# Mutating a minibinder against a Flavivirus NS2B domain-containing protein

The target is a bacterial Flavivirus NS2B domain-containing protein, possibly just one domain of it.

Target sequence: MRIFLTALALSFALPMAGCSRDAGEAERAATAAVTISMAGTAHRFDVEVARTDAEQKRGLKFRTSLPANGGMLFPFEKPRIASFWMQDTLIPLDMIFIRADGSIDRIAENTIPGSLEPVASGGEVAAVLELAGGTAAKLGIDETAKVTWKE

Starting binder: GGLIPNPFQTKKDLKKAYKYIKKNHPEFLKDFKKKYGIKSVDNEKDLNKFFTKFILVYYLGENFKDYFDDEDEEFIKMYEEIKKILKELEKQ

This is the structural model for those sequences.
Amino acid sequence: MRIFLTALALSFALPMAGCSRDAGEAERAATAAVTISMAGTAHRFDVEVARTDAEQKRGLKFRTSLPANGGMLFPFEKPRIASFWMQDTLIPLDMIFIRADGSIDRIAENTIPGSLEPVASGGEVAAVLELAGGTAAKLGIDETAKVTWKE
Amino acid sequence: GGLIPNPFQTKKDLKKAYKYIKKNHPEFLKDFKKKYGIKSVDNEKDLNKFFTKFILVYYLGENFKDYFDDEDEEFIKMYEEIKKILKELEKQ
């Protein structure tokens, strides 16, 4: 057990004199700045990061909307074959499967809310990026793009 | 969406698992290919397609097994065989 780390969230042990709400803001979800680059264009997104097994299984379940340039990045510790689905997912999503070199393995556009049909990578990928459904088509993003991100 | 739990994380895992199934569960493999229209598994693309369906059947069974009835008998048989195969592969 990494015995100390969550104990340091003890910043919530602030004096009760009305300080507890400020401490809660330090616990916000991890985010990443994602850039999708193509010849002559670049598109930037500010997305949540799902890192742990529990976060990645939950994904965007139960969300009723996303910010216009929002989404979720699912990075893997090492490249792997990844399968995603739309279980308990209420909004359509674009799923972008990203290789270790930043190239796109595949794009699944406008996945169907609630669908249990797996969407699998074609090969090993370093991350998956989920955006609001239709974003890739609207912005002209295809498999020639490169994806980078900074956390 | 969300990540589907999957014991097969690499192409090496897929190749090893398929070799095991072909050797130890040949009748399941025949029946599974027939039911899901899988003609051959000769390359990595075929292997990915096979295991995509394999994991789908497993996961549907895991999430909806209490809702199956006798109309679903062939699906239940496939799900139970897959569950057995996955347990065997964990012991490898």
């Amino acid at each position: 057990m990494r015995i100390f780390l969550t104990a340091l969230a003890l910043s919530f042990a602030l004096p009760m004199a009305g300080c507890s709400r400020d401490a809660g803001e330090a616990e916000r979800a991890a985010t990443a700045a994602v850039t999708i680059s193509m010849a002559g264009t670049a598109h930037r997104f500010d997305v949540e990061v799902a890192r742990t097994d529990a976060e990645q299984k939950r994904g965007l379940k139960f969300r009723t909307s996303l910010p216009a340039n929002g989404g979720m990045l699912f990075p893997f510790e090492k490249p792997r074959i990844a399968s995603f689905w739309m279980q308990d997912t209420l909004i359509p999503l674009d799923m972008i499967f990203i290789r270790a070199d930043g190239s796109i393995d595949r794009i699944a556009e406008n996945t169907i809310p609630g669908s249990l049909e797996p969407v699998a990578s074609g090969g090993e990928v370093a991350a998956v990026l989920e955006l609001a459904g239709g974003t890739a088509a609207k912005l002209g993003i295809d498999e020639t793009a490169k994806v980078t991100w900074k956390e | 969406g969300g990540l589907i739990p999957n014991p097969f994380q690499t192409k090496k895992d897929l190749k090893k698992a398929y070799k095991y199934i072909k050797k130890n569960h040949p009748e399941f493999l025949k029946d599974f290919k027939k039911k899901y229209g899988i003609k051959s598994v000769d390359n990595e693309k075929d292997l990915n397609k096979f295991f995509t369906k394999f994991i789908l059947v497993y996961y549907l069974g895991e999430n909806f097994k209490d809702y199956f009835d006798d109309e679903d008998e062939e699906f239940i048989k496939m799900y139970e065989e897959i569950k057995k195969i996955l347990k065997e592969l964990e012991k490898q």

Every structure and outcome here comes from computational prediction, with nothing measured in the laboratory.

## Trial 1: Q9K and L86I

What do Q9K and L86I do to the starting binder, our first reference?

Prediction: Predicted binding is essentially unchanged, and the reference, meaning the best design so far, stays. Like Gln9, the binder's loop residue Lys9 rests against target Arg80 and forms a backbone hydrogen bond with target Ile81. It also brings two positive charges together, at no evident net cost. Binder position 86, in helix 4, makes no lasting contact.

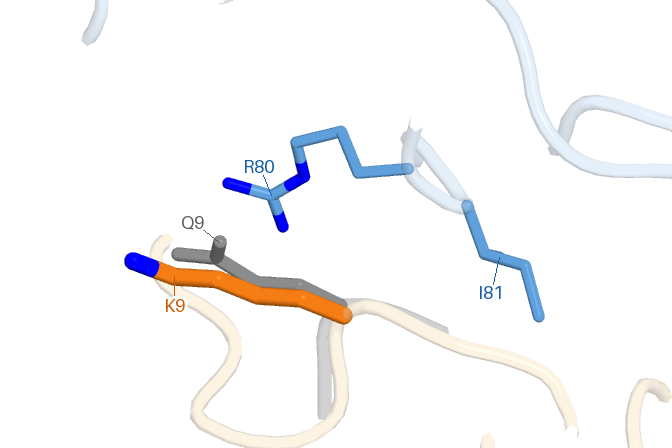
Q9K near target Arg80 and Ile81, with the old binder laid onto the new pose, the old side chain gray, the new one orange and target residues blue. These views use one predicted model apiece and draw its polar contacts as dashes; only those that persist from model to model count as bonds in the text.

## Trial 2: G1H and Q9I

How does the binder fare with G1H and Q9I?

Prediction: It is a poorer predicted binder and is set aside. In the reference, the binder's Gly1 backbone hydrogen-bonds to target Leu60, Thr89 and Glu130. Histidine may crowd this spot, but the variant cannot be placed reliably, and Ile9 could also contribute.

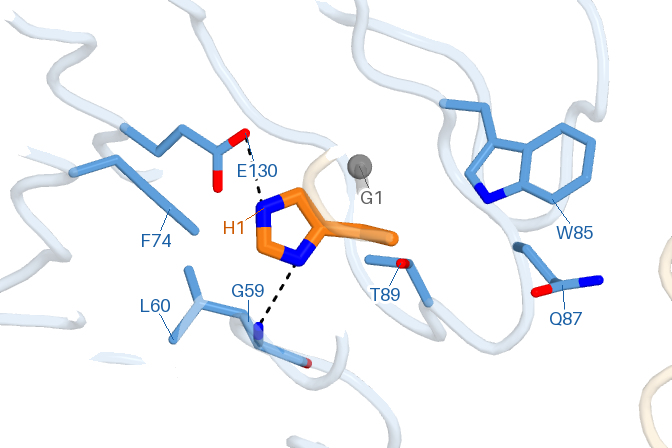
G1H with target residues including Leu60, Thr89 and Glu130.

## Trial 3: L3P and F64L

What follows from L3P in the binder's strand and F64L in helix 3?

Prediction: Predicted binding is reduced, so the reference stands. Binder Leu3 hydrogen-bonds to the backbone of target Gln56 and nestles against target Phe76 and Phe84, while binder Phe64 touches target Leu116. Proline lacks a backbone NH and may disrupt strand pairing, although the new arrangement is too uncertain to tell.

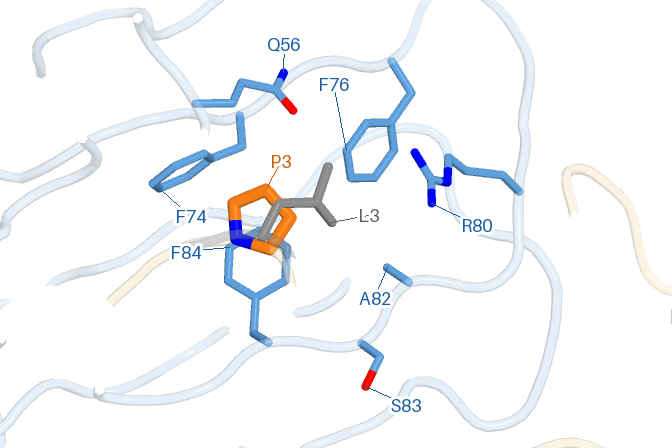
L3P with target residues including Gln56, Phe76 and Phe84.

## Trial 4: T52I and Y67E

What happens with T52I and Y67E, both in helix 3?

Prediction: The pair is predicted to boost binding and enters the reference. Binder Thr52 only grazes target Pro118 and Ala120, whereas Ile52 sits against both, plausibly a better match for these nonpolar side chains. Binder position 67 has no consistent partner in either model.

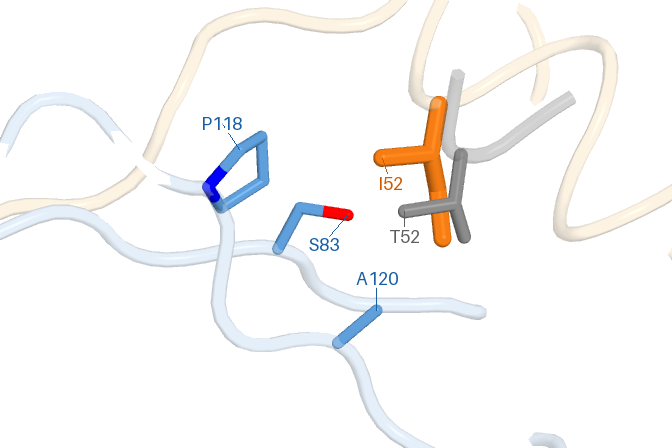
T52I beside target Ser83, Pro118 and Ala120.

## Trial 5: Q9S and Y59A

What is the effect of two smaller side chains, Q9S and Y59A?

Prediction: Predicted binding is improved, and both mutations carry forward. Binder Ser9 keeps the backbone bond to target Ile81 but stops leaning on target Arg80, which now hydrogen-bonds to the backbones of binder Asn6 and Phe8. In helix 3, Ala59 settles against target Trp85, which Tyr59 only brushes in the reference. Less bulk may allow a closer fit at either site.

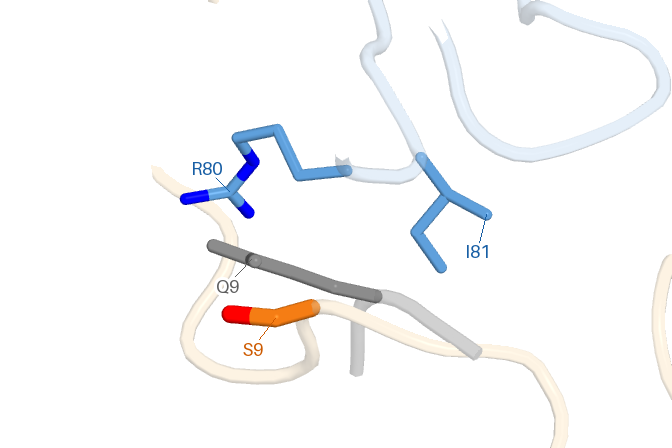
Q9S near target Arg80 and Ile81, with the old binder laid onto the new pose.

## Trial 6: I52T and E67Y

What if I52T and E67Y restore the original residues?

Prediction: Predicted binding is about the same, so Ile52 and Glu67 remain. Binder Thr52 reaches target Pro118 but loses Ala120, and binder Tyr67 lacks the contacts that Glu67 now makes with target Met1 and Met16. The benefit seen in trial 4 may therefore depend on the surrounding sequence.

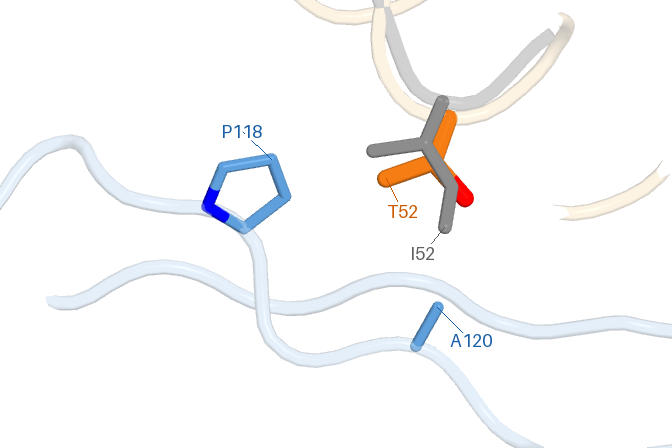
I52T beside target Pro118 and Ala120.

## Trial 7: I4Q and Y36R

How do I4Q in the strand and Y36R in helix 2 affect the design?

Prediction: They are predicted to diminish binding sharply and are dropped. Binder Ile4 lies against target Ser83, Phe84, Trp85 and Pro118. Gln4 keeps these neighbors and even adds a hydrogen bond to Ser83, but burying a polar amide here is probably costly. Binder Leu3 also loses target Phe76, while position 36 stays out of the interface.

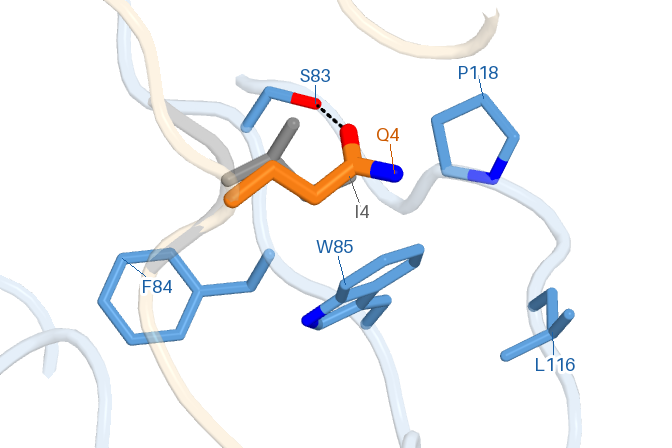
I4Q with target residues including Ser83, Phe84, Trp85 and Pro118.

## Trial 8: L56H and E71Q

What comes of L56H in helix 3 and E71Q in the following loop?

Prediction: This is a far better predicted binder and becomes the reference. Binder His56 retains leucine's contacts with target Trp85 and Pro118 and adds a hydrogen bond to the backbone of target Leu116. Binder Gln71 gives up a salt bridge to target Arg2. A ring that both packs and hydrogen-bonds is a plausible explanation, though neither mutation is tested alone.

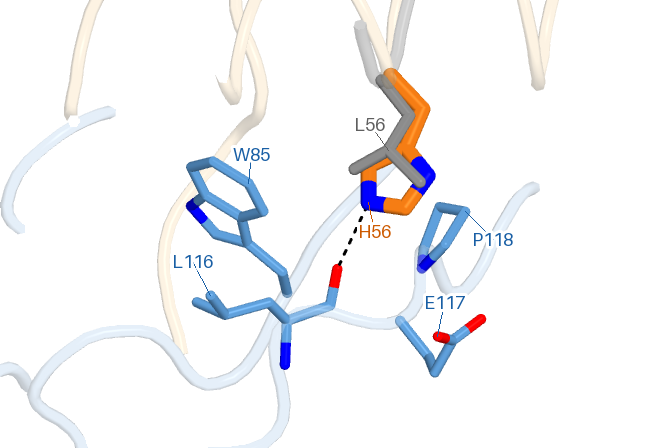
L56H among target Trp85, Leu116, Glu117 and Pro118.

## Trial 9: L14I and L60H

What do L14I in helix 1 and L60H in helix 3 bring?

Prediction: Predicted binding is greatly reduced, and neither is kept. Binder Ile14 hardly reaches target Ile81, against which Leu14 rests. Binder Leu60 spans target Trp85 and Leu116, but the more polar His60 retains only Leu116. Both losses of nonpolar contact could matter.

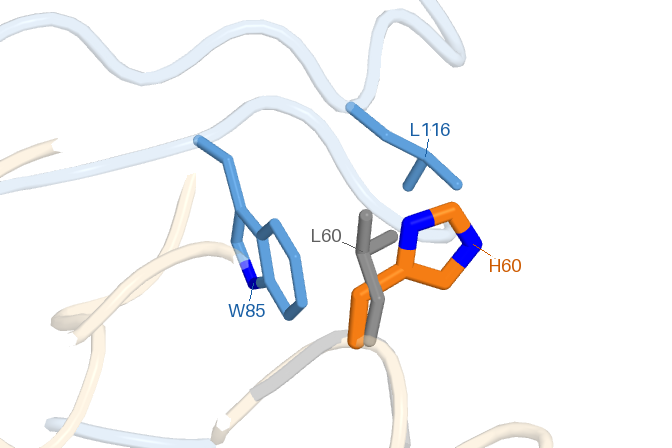
L60H beside target Trp85 and Leu116.

## Trial 10: I4L and L60M

How do the nonpolar swaps I4L and L60M compare with the reference?

Prediction: They give a much poorer predicted binder, which is discarded. Binder Leu4 keeps its backbone bond to target Ser83 but misses target Pro118, and binder Pro5 loses target Lys57. Binder Met60 still touches target Trp85 and Leu116. This suggests that isoleucine's shape matters at position 4, without ruling out a cost from methionine.

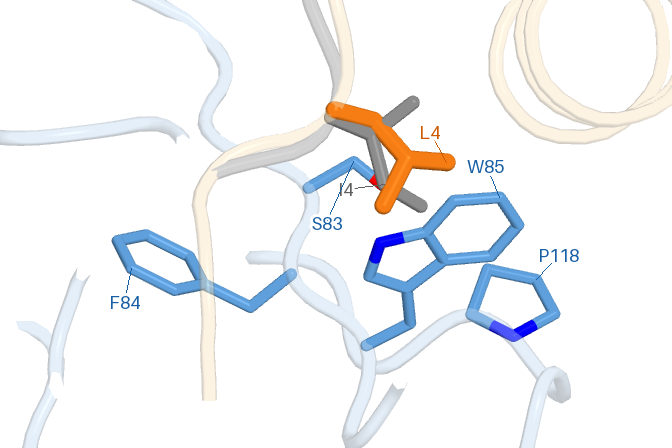
I4L among target Ser83, Phe84, Trp85 and Pro118.

## Trial 11: P5Y and F8Y

What happens when P5Y and F8Y put tyrosines in the strand and adjoining loop?

Prediction: The pair is predicted to diminish binding, leaving the reference in place. Binder Pro5 lies against target Lys57, and the backbone of binder Phe8 hydrogen-bonds to target Arg80. Neither tyrosine holds a contact, perhaps because the local backbone shifts.

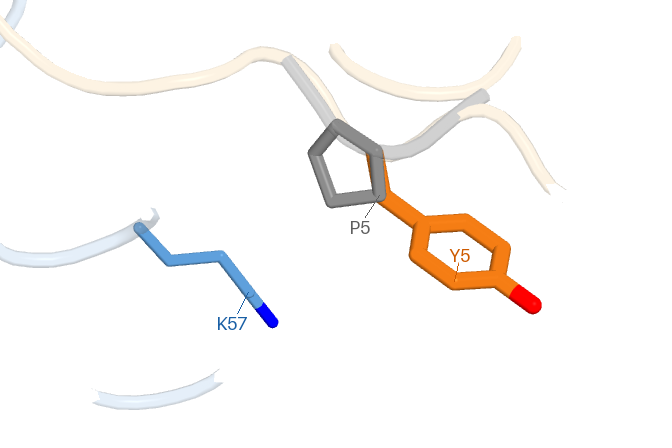
P5Y near target Lys57.

## Trial 12: L60K and N63R

How does helix 3 respond to the positive charges of L60K and N63R?

Prediction: Predicted binding is strongly reduced, and the reference holds. Binder Lys60 largely loses leucine's contacts with target Trp85 and Leu116. Binder Arg63 gains a salt bridge to target Asp88 but forfeits asparagine's hydrogen bond to target Gln87 and contact with Trp85. The new charge pair apparently cannot offset these losses.

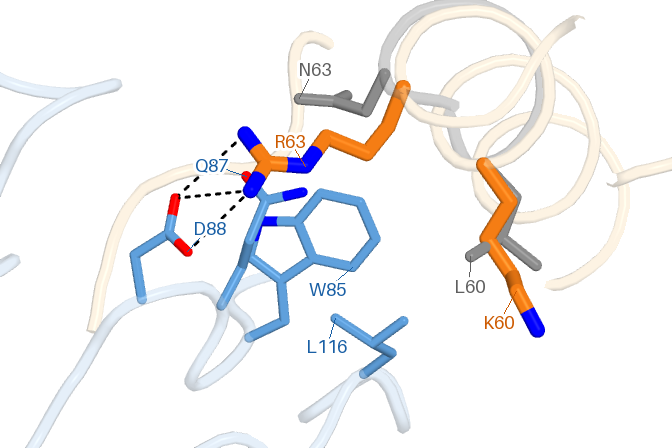
N63R and L60K with target Trp85, Gln87, Asp88 and Leu116.

## Trial 13: F64M and D69T

What results from F64M and D69T?

Prediction: The variant is a poorer predicted binder and is not retained. Binder Phe64 rests on target Leu116, a contact that flexible Met64 does not sustain. Since binder loop position 69 has no stable partner before or after, the missing ring is the likelier cause.

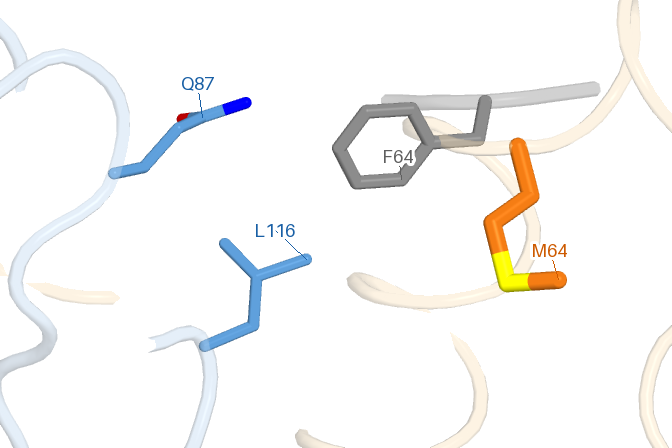
F64M near target Gln87 and Leu116.

## Trial 14: G2F and N6Y

What do the aromatic mutations G2F and N6Y do?

Prediction: They are predicted to diminish binding greatly and are left behind. In the reference, the backbones of binder Gly2 and Asn6 hydrogen-bond to target Trp85 and Arg80, respectively. Large rings may obstruct the strand's approach, but there is no dependable model of this complex to check.

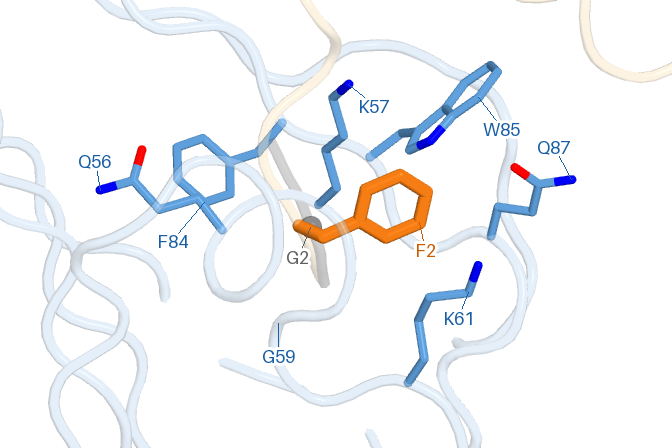
G2F with target residues including Gln56, Phe84 and Trp85.

## Trial 15: L3V and F64L

Where do L3V and F64L leave the design?

Prediction: Predicted binding is reduced, and the reference stays. Binder Val3 keeps target Gln56 and Phe84 but trades Phe76 for Phe74. Binder Leu64 still meets target Leu116, yet binder Ile52 and Leu60 lose target Pro118 and Trp85, respectively. The smaller side chains may loosen the wider fit.

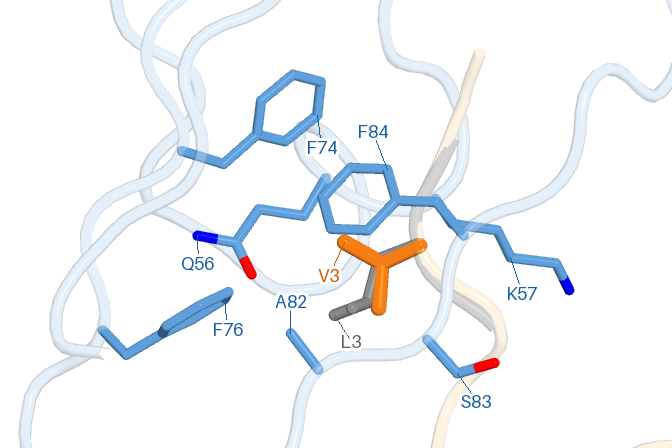
L3V with target residues including Gln56, Phe74, Phe76 and Phe84.

## Trial 16: A59M and F64E

What is the outcome of A59M and F64E in helix 3?

Prediction: The result is a far poorer predicted binder, so both are dropped. Binder Met59 still meets target Trp85, but binder Leu60 no longer does, possibly through crowding. Binder Glu64 scarcely reaches target Leu116, whose nonpolar side chain is an unlikely partner for a carboxylate.

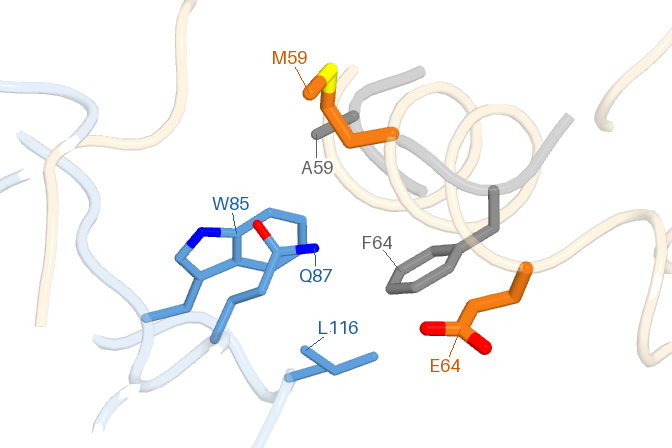
F64E and A59M with target Trp85, Gln87 and Leu116.

## Trial 17: F8E and L60D

How do the negative charges of F8E and L60D play out?

Prediction: Predicted binding is sharply reduced, and neither carries forward. Binder Glu8 loses the backbone bond to target Arg80, binder Asp60 loses target Trp85 and Leu116, and the binder docks differently. Short, charged aspartate probably suits that nonpolar patch poorly.

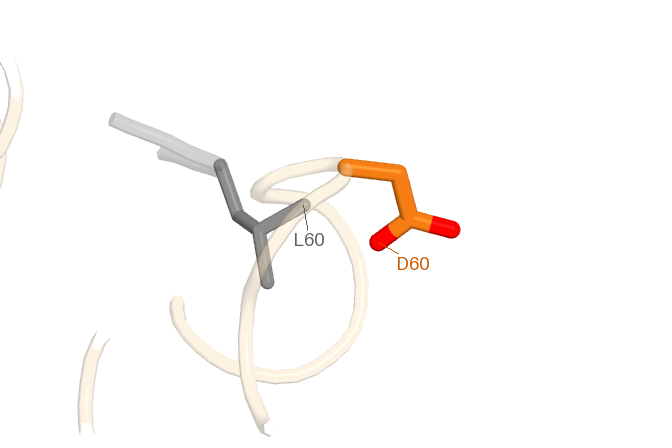
L60D with the old binder laid onto the new pose and no target residue close enough to draw.

## Trial 18: G2L and L3H

What follows from the adjacent strand mutations G2L and L3H?

Prediction: They are predicted to diminish binding severely, and the reference remains. No reliable placement emerges. Added bulk may disturb binder Gly2's backbone pairing with target Trp85, while histidine may suit target Phe76 and Phe84 less well than binder Leu3 does.

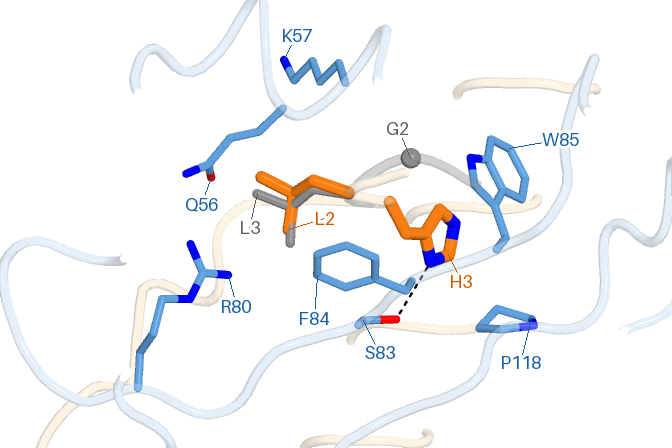
L3H and G2L with target residues including Gln56, Phe84 and Trp85.

## The design with Q9S, T52I, L56H, Y59A, Y67E and E71Q

The best design overall comes from trial 8 and is a far better predicted binder than the start, with a confidently modelled interface.

Final binder: GGLIPNPFSTKKDLKKAYKYIKKNHPEFLKDFKKKYGIKSVDNEKDLNKFFIKFIHVYALGENFKDEFDDQDEEFIKMYEEIKKILKELEKQ

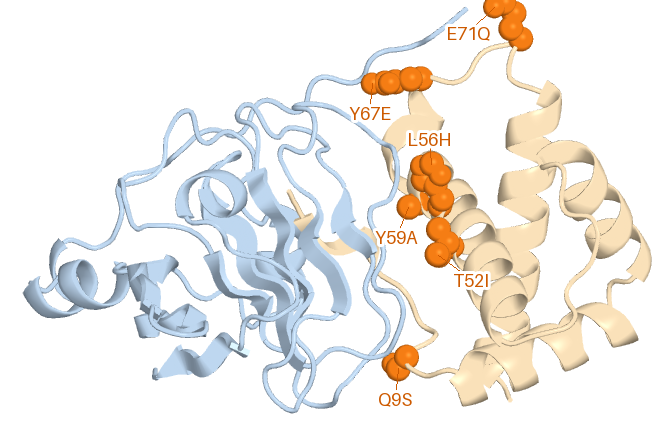
The whole final complex, with the target pale blue, the binder pale orange and side chains that differ from the start as orange spheres.

## What this target wants from a binder

Because the mutations come in pairs, preferences at single positions are inferences.

The predictions favor an N-terminal binder strand that pairs with the target backbone at Gln56, Ser83 and Trp85. They favor glycine at binder positions 1 and 2, Leu3 against target Phe76 and Phe84, Ile4 reaching target Pro118, and Pro5 against target Lys57. Nearby, the binder's small Ser9 and nonpolar Leu14 engage target Ile81.

Binder helix 3 covers target Trp85, Leu116 and Pro118. Here the predictions favor His56, which both packs and hydrogen-bonds, along with small Ala59, nonpolar Leu60, aromatic Phe64, and Asn63 bonded to target Gln87. The case for binder Ile52 is weaker.

The predictions disfavor bulk at binder positions 1 and 2, proline at 3, and polar or charged side chains at 4, 60 and 64. Even variants with conservative swaps at 3, 4, 60 or 64 are poorer predicted binders, and an added hydrogen bond or salt bridge is no guarantee of a gain when nonpolar packing suffers.